The target is prohead protease.

Target sequence: MDKKKYLLKVLNSKEIIDMLPDKRVYFLHAVNPDKKLYLEYEIVNEYGVEYSEGNEDYTTYIVQLDIFSTGDYTELENTVKRIMIHNGFNRDMAADLYEKETGLYHCAMRFNISLPMD

Starting nanobody, numbered sequentially along the chain: EVQLVESGGRLVRTGGSLRLSCAASGSTSLIFEMGWFRQAPGKEREVVALIRVFSGAAWHADFVKGRFTISRDNAKNTVYLQMNSLKPEDTAVYYCAAASLGEDEKYWGQGTQVTVSS

Predicted structure:
Amino acid sequence: MDKKKYLLKVLNSKEIIDMLPDKRVYFLHAVNPDKKLYLEYEIVNEYGVEYSEGNEDYTTYIVQLDIFSTGDYTELENTVKRIMIHNGFNRDMAADLYEKETGLYHCAMRFNISLPMD
Amino acid sequence: EVQLVESGGRLVRTGGSLRLSCAASGSTSLIFEMGWFRQAPGKEREVVALIRVFSGAAWHADFVKGRFTISRDNAKNTVYLQMNSLKPEDTAVYYCAAASLGEDEKYWGQGTQVTVSS
């Protein structure tokens, strides 16, 4: 299964896209996004997890999502979390930062998912 | 906790080159981004360049594109800023910073002075 294609399918859900002024998500790093609210993604790592006796191999993918906003990002954050979990991702660590130098709030979220290999 | 130590700042002539280093030590496993910021006398601190620790994706501010390059040595937890075609307006204290999952504030180094003379 193509992990990037699956991630993009999930992130391109109507609920997420409708909240974004640019109506799209960005592969890291966004070029000229609307700073009011935007979302970046990256696949951080992957590693194999092998089924014993079942002959199927799974691969764990670690993804990071980053929300940037000049204001309140809470509704998007909650929507993204819910949709990611509904689609099989597990939530890991996060950080909520304020970037004084850019005037942006920054929510970094890490997720993982194990998908069967093709 | 994380300690950041910058080095490499010095006096150089206009048109010259300089490489800054930032070594990270301590609890570094959750650092997801490192970068360089600068502050000139009487001005606000500004972001110069950022690098994602795992993917290596780099971002550079427009005022340094084509002149500065951020890079990272994965084995040493060290980030570099290669600075070429230096101008007097690049004179500033350069700070290393790191953002970590689970922390709502960045870690900062003490800074290294870069002075570009005409």
């Amino acid at each position: 299964m193509d992990k990037k294609k699956y991630l993009l399918k999930v992130l391109n859900s109507k609920e997420i896209i409708d909240m974004l002024p640019d109506k799209r998500v960005y592969f890291l790093h966004a070029v000229n996004p609307d700073k009011k609210l935007y979302l970046e993604y990256e696949i951080v790592n992957e590693y194999g997890v092998e089924y014993s006796e079942g002959n199927e191999d799974y691969t764990t993918y670690i993804v990071q999502l980053d929300i940037f906003s000049t204001g309140d990002y809470t509704e998007l954050e909650n929507t993204v979390k819910r949709i990611m979990i509904h689609n099989g991702f597990n939530r890991d660590m996060a950080a909520d930062l304020y970037e004084k130098e850019t005037g942006l709030y920054h929510c970094a979220m890490r997720f993982n998912i194990s998908l069967p290999m093709d | 906790e994380v300690q950041l130590v910058e080095s490499g700042g010095r006096l150089v002539r206009t048109g010259g080159s300089l490489r800054l280093s930032c070594a990270a030590s301590g609890s570094t496993s959750l650092i997801f981004e490192m970068g360089w910021f600068r502050q000139a006398p009487g001005k606000e601190r500004e972001v110069v360049a950022l690098i994602r620790v795992f993917s290596g994706a780099a971002w550079h501010a427009d005022f340094v594109k084509g002149r500065f390059t951020i890079s990272r040595d994965n084995a040493k937890n060290t980030v570099y800023l290669q600075m070429n075609s230096l101008k007097p307006e690049d004179t500033a204290v350069y700070y290393c910073a790191a953002a970590s999952l689970g922390e709502d504030e960045k870690y900062w180094g003490q800074g290294t002075q870069v002075t570009v003379s005409s």

All structures and binding outcomes here are computed predictions, and none has been tested by experiment.

## Round 1: Arg52→Lys

For binding to the target, Arg52→Lys in CDR2 is predicted to be strongly detrimental. In the parent, the best design so far, Arg52 rests against target Leu28 and forms salt bridges with target Glu42 and Asp66. The variant has no reliable bound structure. Lysine keeps the charge, so the likely loss is arginine's broad guanidinium group, which can engage two carboxylates at once.

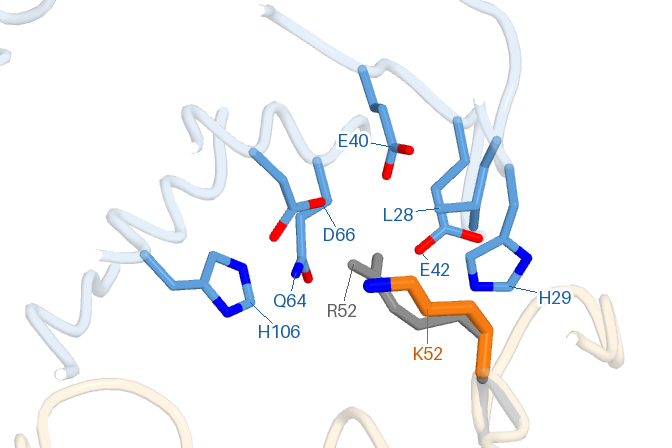
Arg52→Lys is laid onto the parent's pose, with the old side chain gray, the new one orange, and target residues including Leu28, Glu42 and Asp66 blue. Each close-up shows one of several predicted models, with close polar atoms joined by dashes; the text follows the consensus of the predictions, so the two can differ.

## Round 2: Leu101→Gln and Lys106→Pro

Provided Leu101→Gln and Lys106→Pro are present in CDR3, the binder's hold is expected to loosen greatly. Leu101 ordinarily lies against target Met93, Ala94, Ala108 and Arg110, while Lys106 pairs with target Glu99. The variant cannot be placed with confidence. Glutamine brings a polar amide to a largely nonpolar patch, and proline removes a charge and constrains the backbone; either could be responsible.

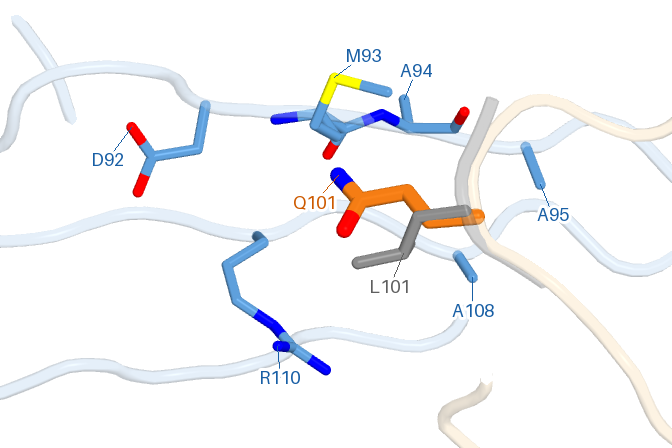
Leu101→Gln is laid onto the parent's pose near target Met93, Ala94, Ala108 and Arg110.

## Round 3: Arg52→Asn

Versus the parent, Arg52→Asn is predicted to bind far worse. Asparagine is short and neutral, so it cannot reproduce the salt bridges to target Glu42 and Asp66, and no convincing complex emerges. Together with the lysine result, this suggests that the site needs reach and shape as well as charge.

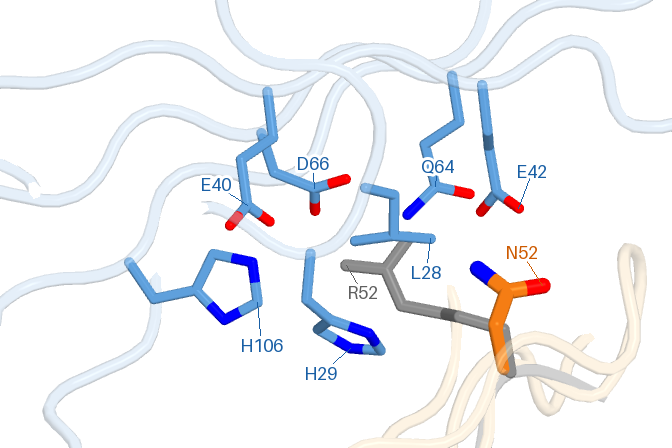
Arg52→Asn is laid onto the parent's pose near target Leu28, Glu42 and Asp66.

## Round 4: Ala57→Phe and Gly102→Met

Once Ala57→Phe in CDR2 and Gly102→Met in CDR3 are introduced, the nanobody is modelled as a much weaker binder. In the parent, Ala57 touches target Leu28, and Gly102 makes a backbone-to-backbone hydrogen bond with target Ala94 on a strand. The variant's placement is uncertain, but added bulk at either site could prevent such close approach.

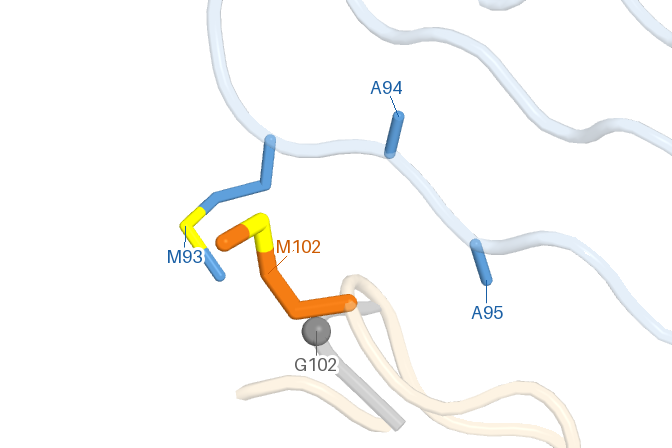
Gly102→Met is laid onto the parent's pose beside target Met93, Ala94 and Ala95.

## Round 5: Phe32→Asn and Leu101→Tyr

Combining Phe32→Asn in CDR1 with Leu101→Tyr in CDR3 sharply reduces predicted binding relative to the parent. Phe32 packs against target Gln64, His106 and Ala108, and binder Leu101 shares the Ala108 contact. Asparagine may leave a gap and tyrosine may crowd its neighbours, although there is no dependable pose and the two effects cannot be separated.

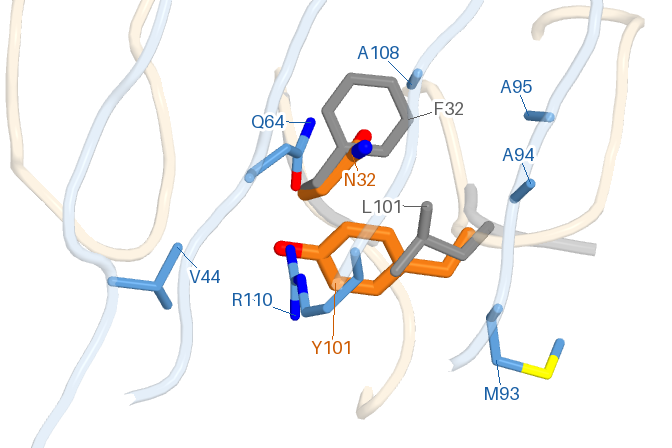
Phe32→Asn and Leu101→Tyr are laid onto the parent's pose near target Gln64, Met93 and Ala108.

## Round 6: Phe32→Leu

For binding, Phe32→Leu is computed to be highly detrimental. The ring that meets target Gln64, His106 and Ala108 is gone, and no clear binding mode remains. Since leucine is also nonpolar, the size or flatness of the ring probably matters.

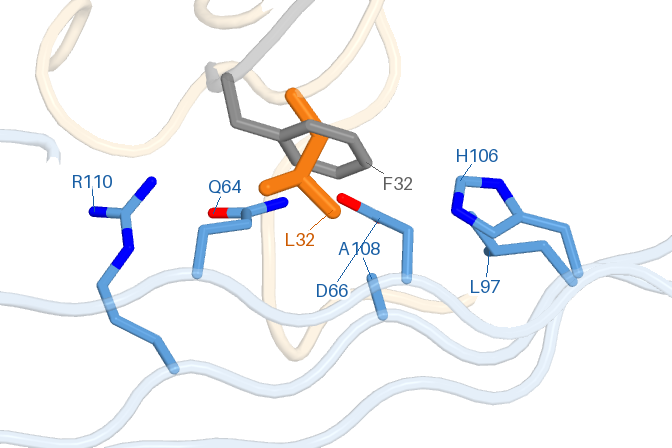
Phe32→Leu is shown with target Gln64, His106 and Ala108.

## Round 7: Phe32→Tyr

With Phe32→Tyr present, the binder's hold is predicted to loosen markedly. Tyrosine retains the ring that lies on target Gln64, His106 and Ala108, yet the variant finds no trustworthy pose. The added hydroxyl may be awkward to accommodate in this parent.

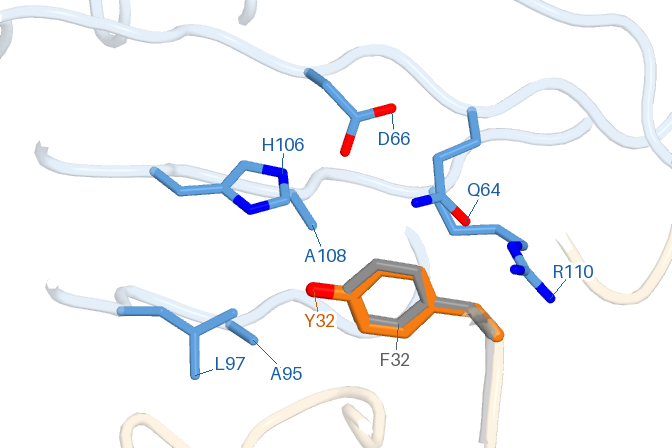
Phe32→Tyr is laid onto the parent's pose near target Gln64, His106 and Ala108.

## Round 8: Phe54→Glu

Versus the parent, Phe54→Glu in CDR2 is expected to bind much worse. Phe54 covers target Val44 and Arg110. Glutamate could in principle pair with that arginine, but no reliable complex supports the idea. Losing the nonpolar surface and adding an acid near target Glu42 are both plausible costs.

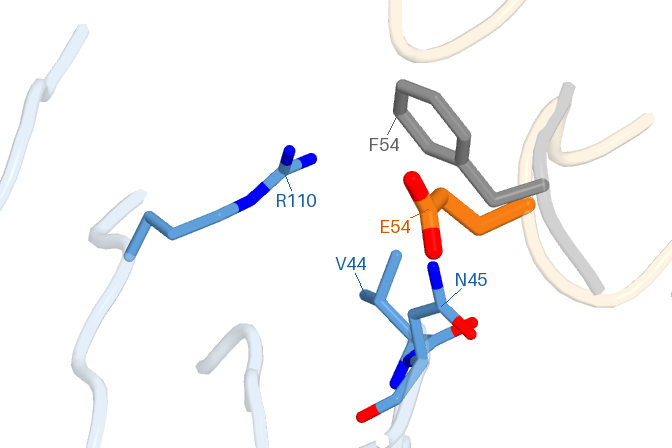
Phe54→Glu is laid onto the parent's pose near target Val44, Asn45 and Arg110.

## Round 9: Phe32→Trp and Ala57→Met

Once Phe32→Trp and Ala57→Met are introduced, the nanobody becomes a weaker binder in the prediction. It also docks differently: Trp32 lies against target His86, Asn87 and Gly88, away from the patch around Gln64, and Met57 has no steady partner where alanine touched target Leu28. One or both larger side chains probably fit the original site poorly.

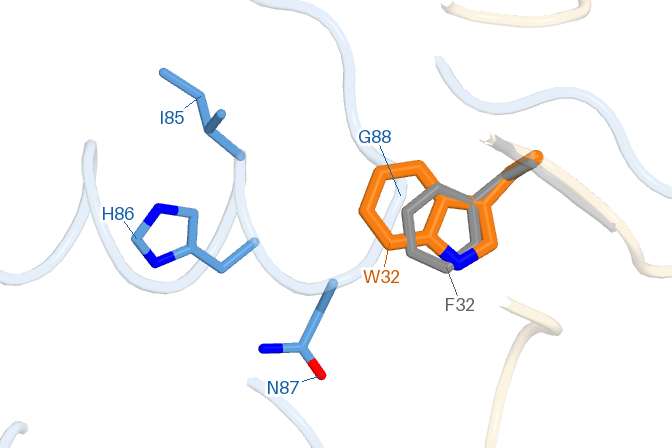
Phe32→Trp is shown near target His86, Asn87 and Gly88, with the parent laid onto the new pose.

## Round 10: Leu30→Tyr

Leu30→Tyr in CDR1 does essentially nothing to predicted binding. Both side chains lean on target Met93, which suggests that this contact accepts either an aliphatic or an aromatic partner. The starting design remains the parent.

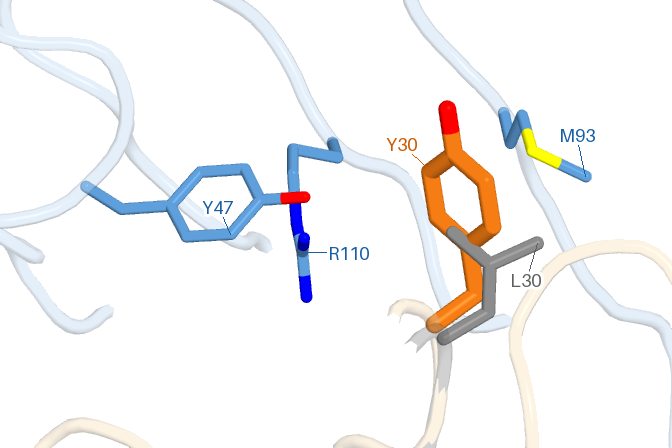
Leu30→Tyr is shown with target Tyr47, Met93 and Arg110.

## Round 11: Phe32→Tyr and Asp104→Asn

For binding, Phe32→Tyr together with Asp104→Asn in CDR3 is predicted to be beneficial, and both are carried forward. Tyr32 keeps the contacts with target Gln64, His106 and Ala108. Asp104 sits against target Asp96 and hydrogen-bonds to its backbone, bringing two negative charges close together; Asn104 preserves both contacts without the charge. Binder Glu33 also gains a hydrogen bond to target His29.

Because Phe32→Tyr alone fares badly, the gain points to Asn104, most likely through relief of repulsion.

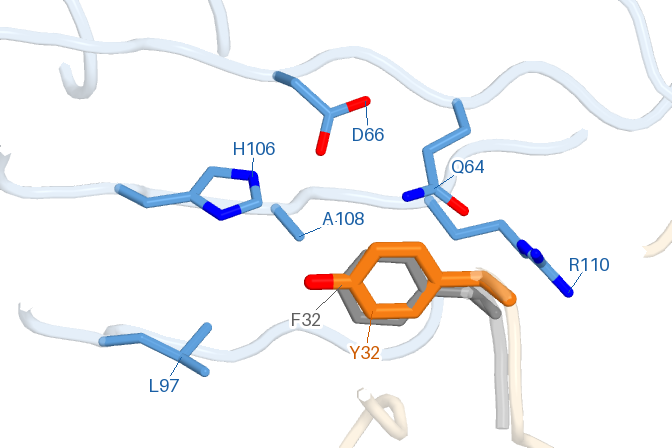
Phe32→Tyr is shown with target Gln64, His106 and Ala108.

## Round 12: Ser55→Arg and Ala57→Gly

Provided Ser55→Arg and Ala57→Gly are present in CDR2, the hold is expected to be far looser than the new parent's. Ser55 hydrogen-bonds to target Glu42, while Ala57 now only grazes target Leu28 and His29. The variant has no settled placement. A second arginine may crowd an acid already engaged by binder Arg52, or glycine may make the loop too flexible.

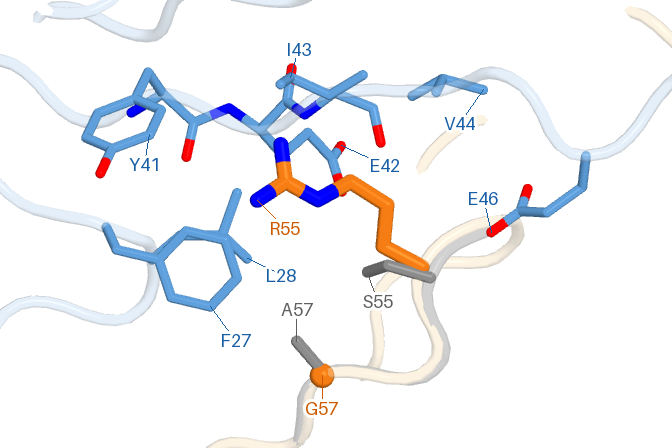
Ser55→Arg and Ala57→Gly are laid onto the parent's pose near target Leu28, Glu42 and Val44.

## Round 13: Glu33→Arg

Versus the parent, Glu33→Arg in CDR1 is computed to bind far worse. Glu33 hydrogen-bonds to target His29 in a loop, whereas the variant yields no credible complex. Arginine is longer and cannot act as the same kind of acceptor, and its charge may also repel binder Arg52.

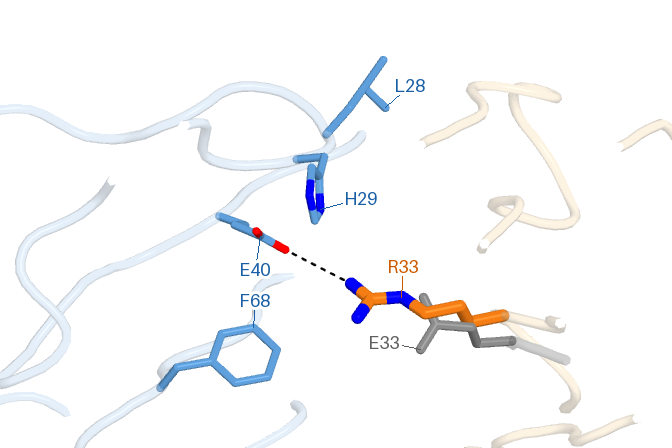
Glu33→Arg is shown with target Leu28, His29, Glu40 and Phe68.

## Round 14: Gly102→Leu

Once Gly102→Leu is introduced, the nanobody is predicted to become a much weaker binder. Glycine's backbone bonds to that of target Ala94, but the leucine variant cannot be docked reliably. As may also happen with methionine in round 4, a bulky side chain probably holds the two backbones apart.

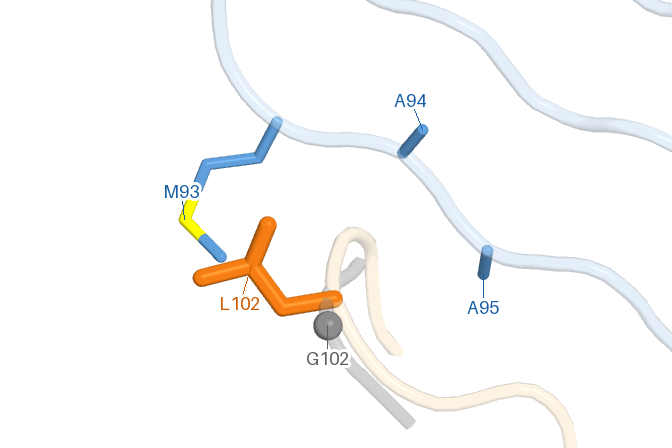
Gly102→Leu is laid onto the parent's pose beside target Met93, Ala94 and Ala95.

## Round 15: Tyr32→Phe

Tyr32→Phe improves predicted binding relative to the parent and is kept, leaving Asn104 as the only change from the start. The ring meets the same target residues, Gln64, His106 and Ala108, so the hydroxyl appears to be a burden, consistent with round 7. Binder Asn104 loses its hydrogen bond to the backbone of target Asp96, suggesting that this bond is dispensable.

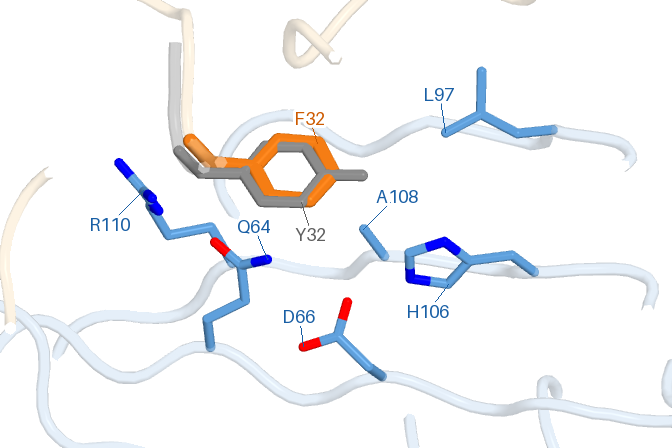
Tyr32→Phe is shown with target Gln64, His106 and Ala108.

## Round 16: Glu103→Val and Glu105→Leu

For binding, Glu103→Val with Glu105→Leu in CDR3 is predicted to be severely detrimental. Glu103 skims target residues Ala94 to Leu97, while Val103 makes no lasting contact; binder position 105 brushes Leu97 either way. Elsewhere, binder Leu101 gains packing against target Ala108, and binder Arg45 is no longer near the like charge of target Lys100. These small shifts do not explain the loss.

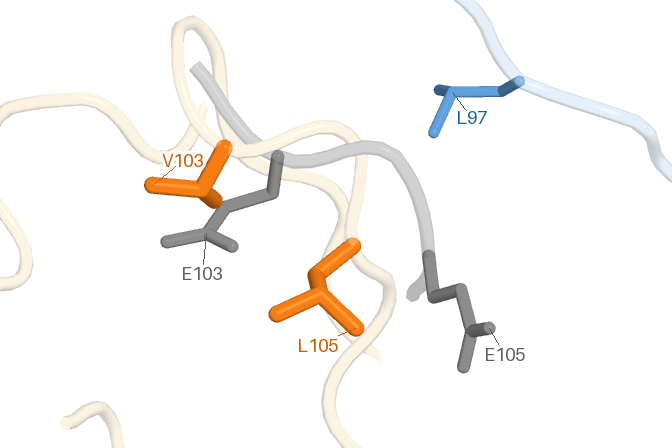
Glu103→Val and Glu105→Leu are shown with target Leu97.

## Round 17: Ser55→Leu and Ser100→Gly

With Ser55→Leu in CDR2 and Ser100→Gly in CDR3, the modelled hold loosens greatly. No well-defined pose remains. Leucine cannot make serine's hydrogen bond to target Glu42. Ser100 has only a glancing contact with target Ala95, but glycine there could unsettle the loop, so either replacement may contribute.

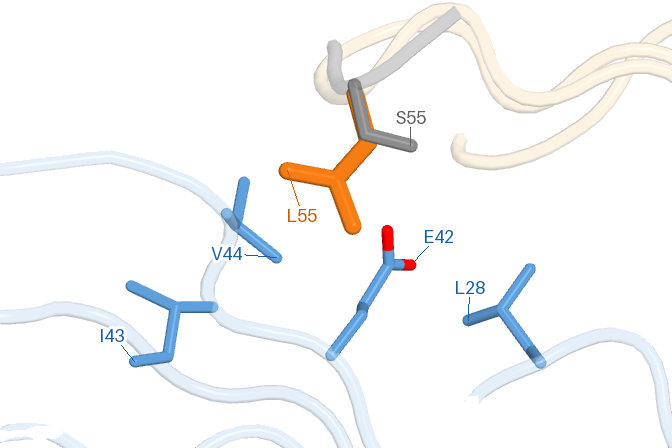
Ser55→Leu is laid onto the parent's pose near target Leu28, Glu42 and Val44.

## Round 18: Glu103→Arg

Versus the parent, Glu103→Arg is predicted to bind better, and it is carried forward. Like glutamate, arginine only skims target Ala94 to Leu97, and it forms no new salt bridge. Binder Arg45 is no longer close to target Lys100, but that also happens in round 16, so the contacts do not account for the gain. A reasonable inference is that a positive charge suits the neighbourhood of target Asp96 at longer range.

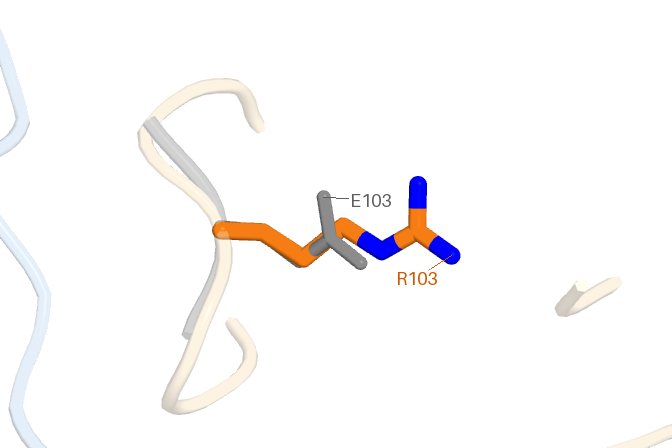
Glu103→Arg is shown with no target residue close enough to be drawn.

## Round 19: Leu30→Trp and Ser55→Gly

Once Leu30→Trp and Ser55→Gly are introduced, the nanobody is expected to be a far weaker binder. Its position on the target is unresolved. Tryptophan may be too large beside target Met93, even though tyrosine fits, and glycine removes the hydroxyl that bonds to target Glu42. Neither replacement is kept.

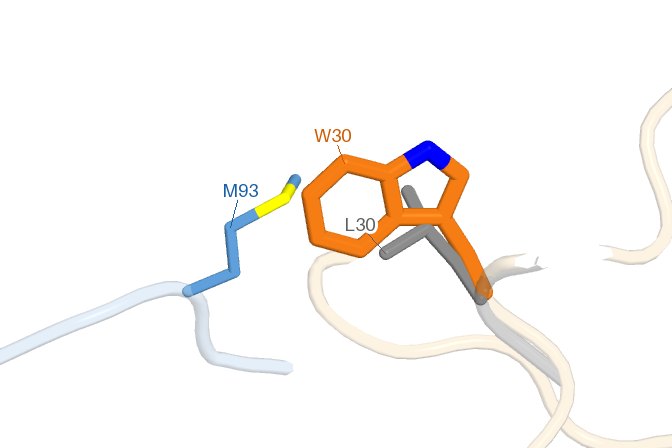
Leu30→Trp is laid onto the parent's pose beside target Met93.

## The final design

The best design is that of round 18, which carries Glu103→Arg and Asp104→Asn and is predicted to bind far better than the start.

Final sequence: EVQLVESGGRLVRTGGSLRLSCAASGSTSLIFEMGWFRQAPGKEREVVALIRVFSGAAWHADFVKGRFTISRDNAKNTVYLQMNSLKPEDTAVYYCAAASLGRNEKYWGQGTQVTVSS

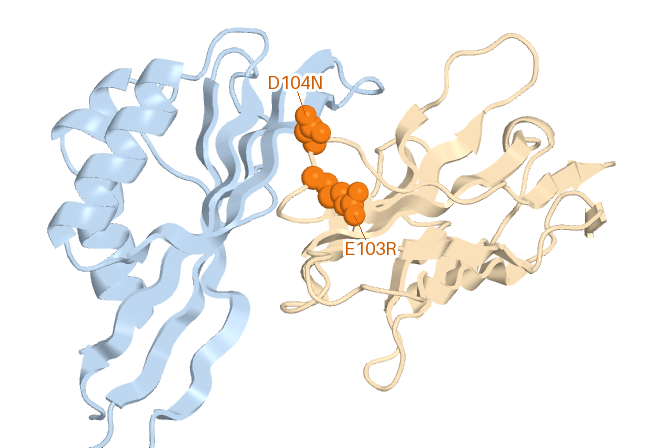
The final complex is shown with the target pale blue, the binder pale orange, and binder Arg103 and Asn104 as orange spheres.

## What the target wants from a binder

The predictions favor arginine at binder position 52 to bridge target Glu42 and Asp66, phenylalanine at 32 against target Gln64, His106 and Ala108, and phenylalanine at 54 over target Val44. They also favor glycine at 102 for backbone pairing with target Ala94, and glutamate at 33 facing target His29. Single replacements support each of these choices.

Binder Ser55, Leu101 and Lys106, which meet target Glu42, the Met93 patch and Glu99 respectively, also seem worth keeping, as does the small Ala57, although they are varied only in pairs. Binder Phe37 and Arg45 against target Glu101, and Trp59 against target His29, complete the interface but are untested. Binder position 30 accepts leucine or tyrosine.

Near target Asp96, the predictions favor a neutral amide at binder position 104 and arginine at 103. They argue against acids at those two positions, bulk at 102, shorter side chains at 52, and smaller or hydroxyl-bearing substitutes for the ring at 32.